Designing a minibinder against a Hymenobacter STAS domain protein

How can a small helical protein cover a surface where greasy side chains lie among charged ones? This site on a STAS domain-containing protein from Hymenobacter mixes leucines with acidic residues and histidines. Burying the former is generally favorable, but polar groups stripped of water need new partners.

The target sequence is: MEIQREILPESYLLILTDEENSLLDQETLALALRSAVRSGKPSIWVDCSQLHRLPAPTISLLVGYYRRLQQRNVQLVLCHLDDSLQHAFSQTSAATQVPVVPTLLDADLYCHAHLAGAPRASA

The 64-residue starting binder is: MESLEEKFDRYFKMIESGSASKEEKLAKIKEMEELLTEYMKKNGYKAVRPLIKLLMAALRILRQ

Structure prediction before any mutation:
């Protein structure tokens, strides 16, 4: 399992991977998130298209980083969650604070279209 | 036949042009994202790495 990263001009993209019968290693994820924070990018995007599961420890780690990043005015956005991943993510009330959008395009639009805090339209 | 990379290059050139409307450019960017996502799900991230960069560059042009 590896976490792929793509450094974009205004964002830091993480692509999370696991295997069908194993889980994403938590220490590997924590190191990747730390690197993303240290990049100084104004937004961090987490792509879940290569994940099969989203276990509670992973959700907790993401929520913790989201809260920390909000205090620094850095956006954290998740994308490409299928229905089962989105369900797993929504089971924790604290996780509902984290923005989840369908695609990379939506992540870009979310991070740039939130001028003056306007409410987002539904899909 | 046109490869996915060749299609992205052709769409990117259209997005760079001054002749298409912002709505037309956005529609092409949405199509690029859909094709990229479908291909990435089947073939993995490494297969689409350069296409992600093109997509983000196209979005940057449209935003200006």
């Amino acid at each position: 399992m590896e976490i792929q990263r793509e450094i974009l001009p205004e964002s830091y993209l993480l692509i999370l991977t696991d295997e069908e019968n194993s889980l994403l290693d938590q220490e590997t994820l924590a190191l990747a998130l730390r690197s993303a924070v240290r990049s100084g990018k104004p937004s961090i995007w987490v792509d879940c298209s290569q994940l099969h599961r989203l276990p509670a420890p992973t959700i907790s780690l993401l929520v913790g980083y989201y809260r920390r990043l909000q205090q620094r005015n850095v956006q954290l956005v998740l994308c490409h969650l299928d229905d089962s991943l989105q369900h797993a993510f929504s089971q924790t009330s604290a996780a509902t604070q984290v923005p989840v959008v369908p695609t990379l395009l939506d992540a870009d639009l979310y991070c740039h279209a939130h001028l003056a805090g306007a409410p987002r339209a539904s899909a | 036949m046109e490869s996915l990379e060749e299609k992205f290059d052709r769409y990117f050139k259209m997005i760079e042009s001054g002749s298409a409307s912002k709505e037309e450019k956005l529609a092409k960017i949405k199509e690029m994202e859909e094709l990229l996502t479908e291909y990435m799900k089947k073939n993995g991230y490494k297969a689409v790495r350069p296409l992600i960069k093109l997509l983000m560059a196209a979005l940057r042009i449209l935003r200006q």

All structures and outcomes here are computed predictions, with nothing measured in a laboratory. Each design is made from, and compared with, the baseline, meaning the best design so far. Mutations carry forward only when the baseline changes. Residues belong to the binder unless marked as the target's.

K53, on binder helix 3, lies against target E6 and forms a salt bridge with it. What does K53F do?

Result: Predicted binding is about the same. Phenylalanine rests on target E6 and L8, so added nonpolar contact may offset the lost charge pair.

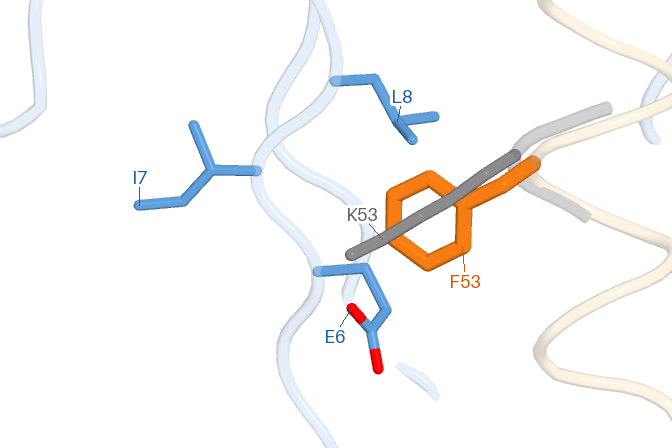
K53F near target E6, I7 and L8, with the old side chain gray, the new one orange and target residues blue. Dashes in these pictures mark polar contacts in a single prediction; a bond that most other predictions lack is treated as absent in the text.

R49, on the same helix, also forms a salt bridge with target E6. How does R49K fare?

Result: It performs like the baseline in silico. Lysine touches target E6 without the bridge, and E33 loses its hydrogen bond to target H80. Neither interaction appears essential here.

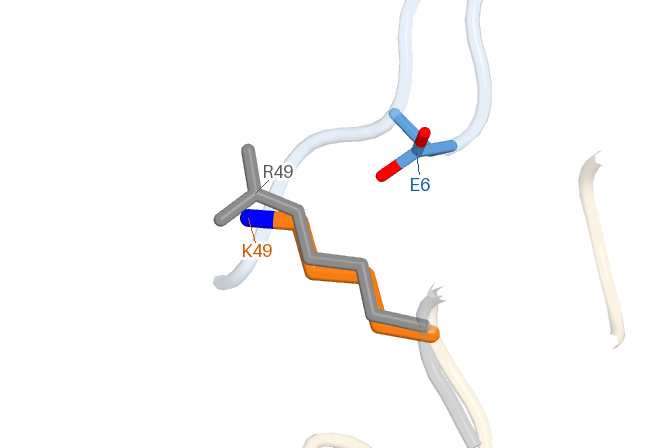
R49K beside target E6.

R49E/R60E reverses the charges of R49, paired with target E6, and R60, which leans on target P9 from helix 3. What follows?

Result: The design is about as likely to bind, by the model. E49 sits near the like charge of target E6, and E60 only grazes target P9. Helix 2 loses some hydrogen bonds but gains other contacts, including an E33 bond to the backbone of target L104, which may compensate.

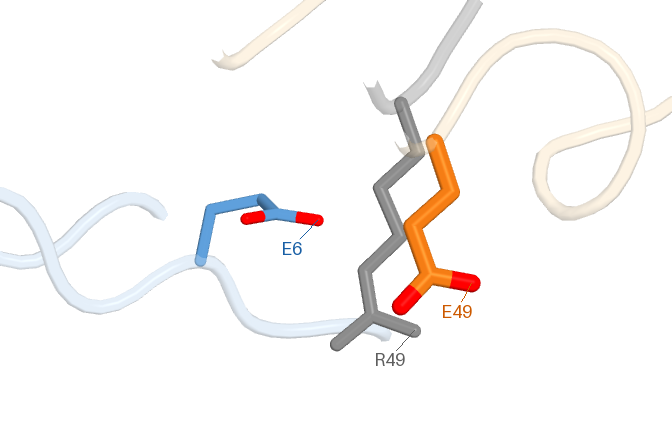
R49E beside target E6.

On helix 3, Y45 covers target Q4 and I15 and hydrogen-bonds to target E6, while L59 meets target L105 and D108. What comes of Y45K/L59R?

Result: Little change in binding is expected. K45 forms a salt bridge with target E19, and R59 forms one with target D108 while still touching target L105. These pairs may make up for the tyrosine's contacts.

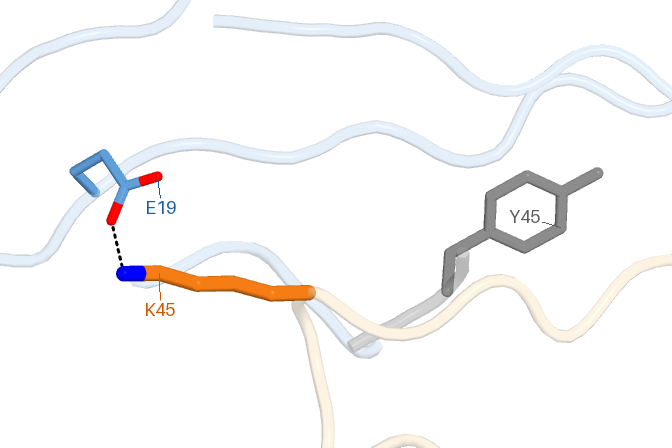
Y45K and target E19, with the old binder overlaid on the new pose.

K30, on helix 2, touches target L105, and R60 touches target P9. Does K30L/R60K matter?

Result: The pair is neutral in silico. Both replacements keep the same partners, suggesting that either kind of side chain supplies enough hydrocarbon at each spot.

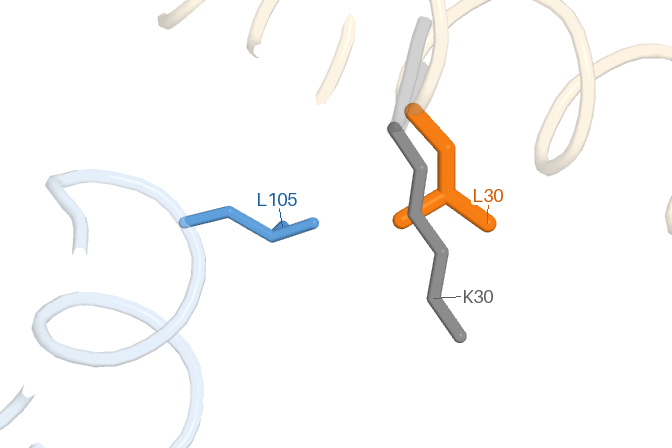
K30L beside target L105.

E33, on helix 2, hydrogen-bonds to target H80 and lies against target T103 and L105. What happens with E33K?

Result: The design is far less likely to bind, by the model, and cannot be placed reliably on the target. A plausible reason is that this niche suits a hydrogen-bond acceptor, whereas lysine is a longer, positively charged donor.

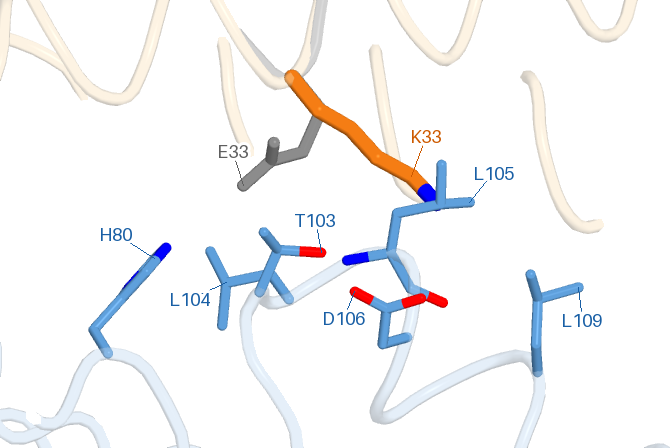
E33K overlaid on the earlier pose, near target H80, T103, L104 and L105.

Also on helix 2, I29 brushes target L105, while T37 touches and hydrogen-bonds to target H80. What is the effect of I29A/T37V?

Result: This is a better predicted binder and becomes the baseline. A29 makes no lasting contact, V37 nestles against target S49 and H80, and E33 gains a bond to the backbone of target L104. Trimming one side chain and swapping a hydroxyl for a methyl may let the helix settle, though neither mutation can be credited alone.

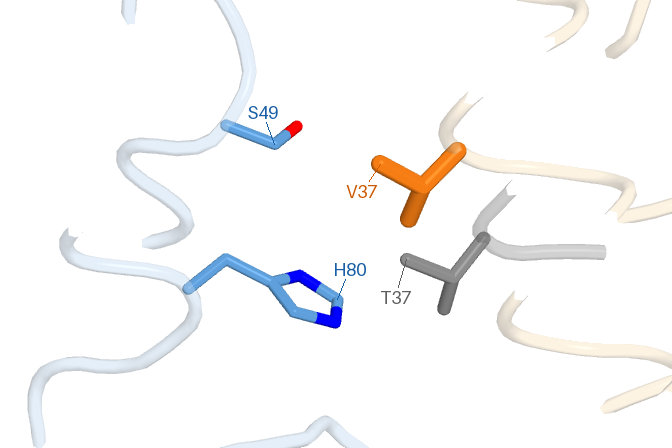
T37V beside target S49 and H80.

In this baseline, helix 2 sets M40 against target I15 and Q50, while K41 skims target S49 and Q50. How does M40Q/K41N compare?

Result: It is predicted to impair binding severely. N41 hydrogen-bonds to target Q50, and Q40 keeps that neighbor but loses target I15. Losing nonpolar cover over the isoleucine is a likely cause, although K41N may contribute.

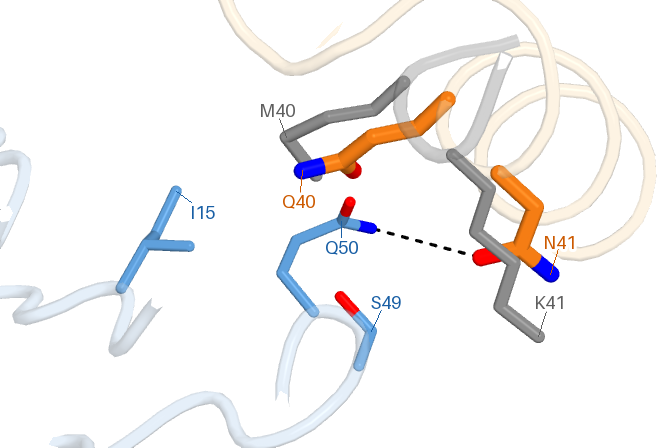
M40Q/K41N near target I15, S49 and Q50.

On helix 3, I52 touches target E6. R63 forms salt bridges with target E10 and D108, and both touches and hydrogen-bonds to target H112. What does I52E/R63M do?

Result: It underperforms badly in silico, leaving no trustworthy arrangement of the complex. Methionine cannot form arginine's charge pairs, and glutamate may repel target E6, so either mutation could be responsible.

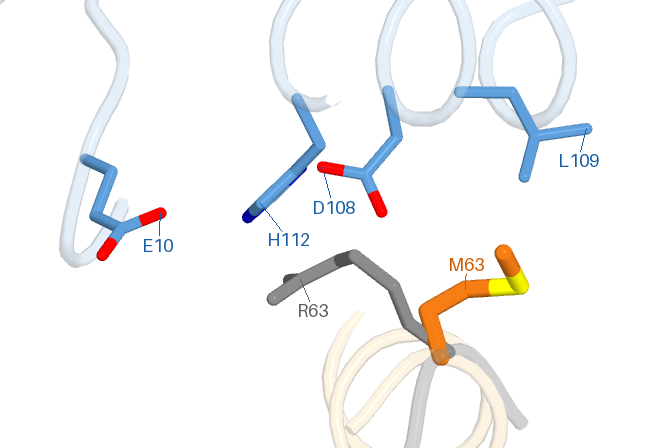
R63M near target E10, D108, L109 and H112.

R60 still rests on target P9. What about R60P?

Result: Predicted binding hardly moves. Proline has no stable target contact and R63 loses its bridge to target E10, while K30 gains one to target D106. Proline often disturbs helices, but the model seems tolerant this close to the chain's end.

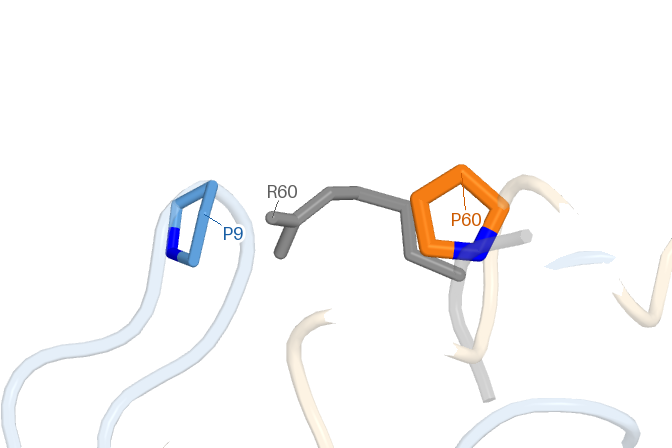
R60P beside target P9.

L59 lies against target L105. Does L59M make a difference?

Result: It is expected neither to help nor to hurt. Methionine reaches target L104, L105 and D108, so wider contact alone appears insufficient here.

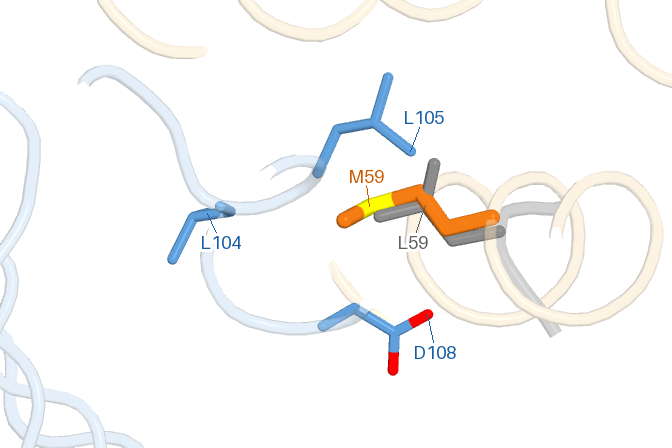
L59M near target L104, L105 and D108.

Y45 touches target Q4, E6 and I15 and hydrogen-bonds to that glutamate, while R63 engages target E10, D108 and H112. How does Y45F/R63K perform?

Result: It is a poorer predicted binder. F45 retains target Q4 and I15, and K63 retains both salt bridges, but their hydrogen bonds to target E6 and H112 disappear. One or both of those bonds probably matter.

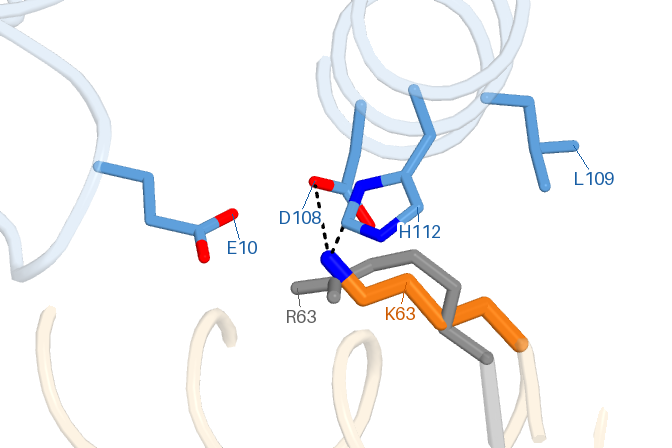
R63K near target E10, D108, L109 and H112.

M14, on helix 1, has no regular target partner. E33 now hydrogen-bonds to target H80 and the backbone of target L104 and L105. What follows from M14A/E33N?

Result: The design roughly matches the baseline in silico. Asparagine still bonds to target H80 and the backbone of target L104. Set beside E33K, this suggests that accepting hydrogen bonds matters more than carrying a negative charge.

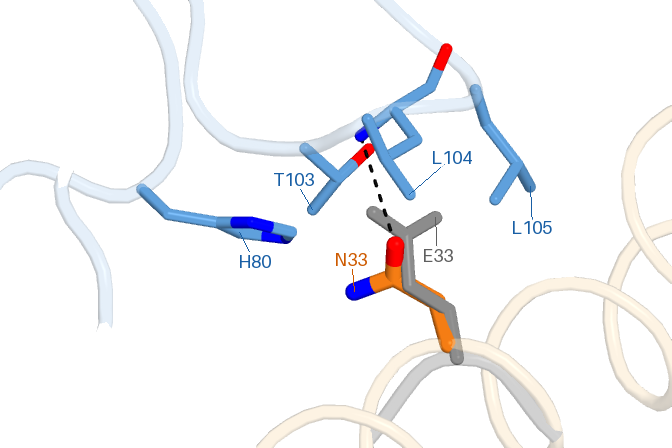
E33N near target H80, T103, L104 and L105.

M40 contacts target I15 and Q50, and Y45 contacts target Q4, E6 and I15. What does M40L/Y45I bring?

Result: The pair is expected to hurt. L40 keeps methionine's partners, but I45 loses target E6, and V37 slips off target S49. As with phenylalanine, the missing polar tip at position 45 may be the cost; lysine, tolerated earlier, has a polar partner of its own. None of these designs isolates that position.

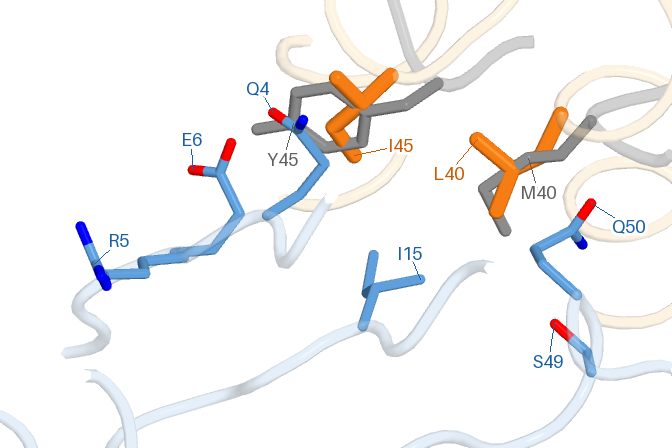
M40L/Y45I near target Q4, E6, I15 and Q50.

L55, on helix 3, makes only glancing contact with target L104. What happens with L55R?

Result: By the model, binding becomes far less likely. Arginine merely brushes target L105, and K30 gains a bridge to target D106, so the contacts do not explain the drop. A charge beside these leucines may be costly to bury.

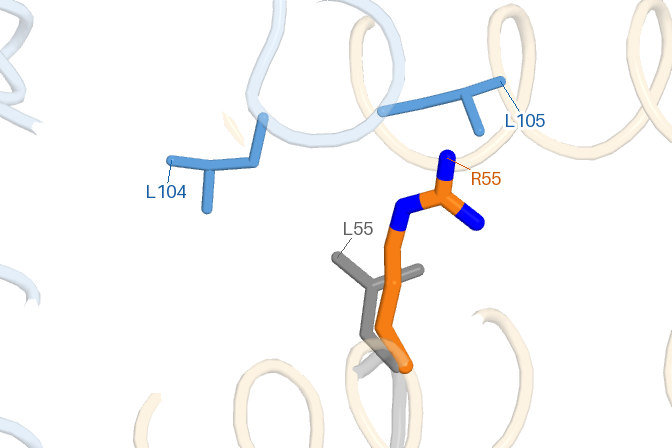
L55R near target L104 and L105.

L59 remains against target L105. How does L59S compare?

Result: It is predicted to improve binding greatly and becomes the baseline. Serine touches and hydrogen-bonds to target D108. A29 and E33 settle against target L105 in place of L26 and K30, and Y45 gains a bond to the backbone of target R5. Since methionine and arginine also reach target D108 without evident gain, small size combined with polarity may allow a better fit.

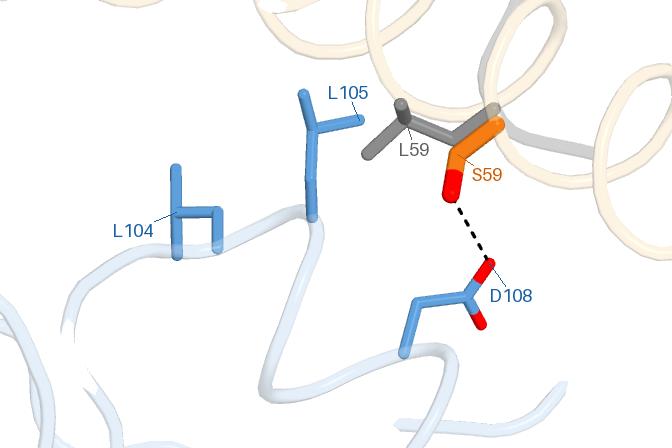
L59S near target L104, L105 and D108.

The best design overall is I29A/T37V/L59S, a far better predicted binder than the start, with a confidently modelled interface. Its sequence is: MESLEEKFDRYFKMIESGSASKEEKLAKAKEMEELLVEYMKKNGYKAVRPLIKLLMAASRILRQ

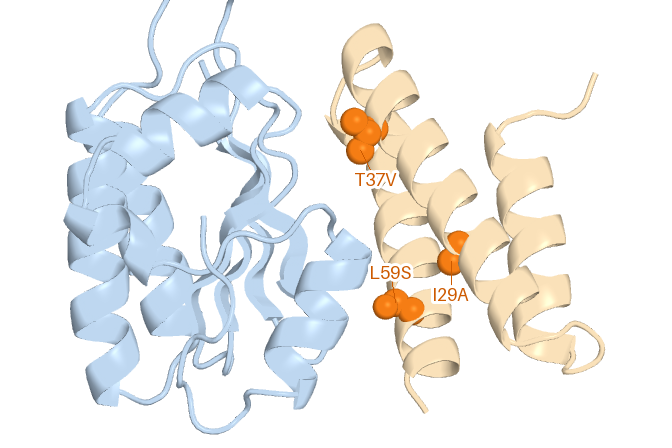
The final complex, with the target pale blue, the binder pale orange and side chains that differ from the start as orange spheres.

The predictions favor a binder that combines nonpolar cover with well-placed hydrogen bonds. On helix 2, that means an acceptor at position 33 for target H80 and the backbone of target L104, alanine at 29 together with valine at 37, and probably a nonpolar residue at 40 over target I15. On helix 3, they favor tyrosine at 45 for target E6, a small polar serine at 59 for target D108, and arginine at 63 for target E10, D108 and H112. M56 covers target L8, W45 and L104, though it is never varied.

Positions 30, 49, 53 and 60 tolerate the replacements tried. The predictions argue against lysine at 33 and arginine at 55 and, less certainly because the mutations come in pairs, against glutamine at 40, glutamate at 52, and giving up the polar contacts at 45 and 63.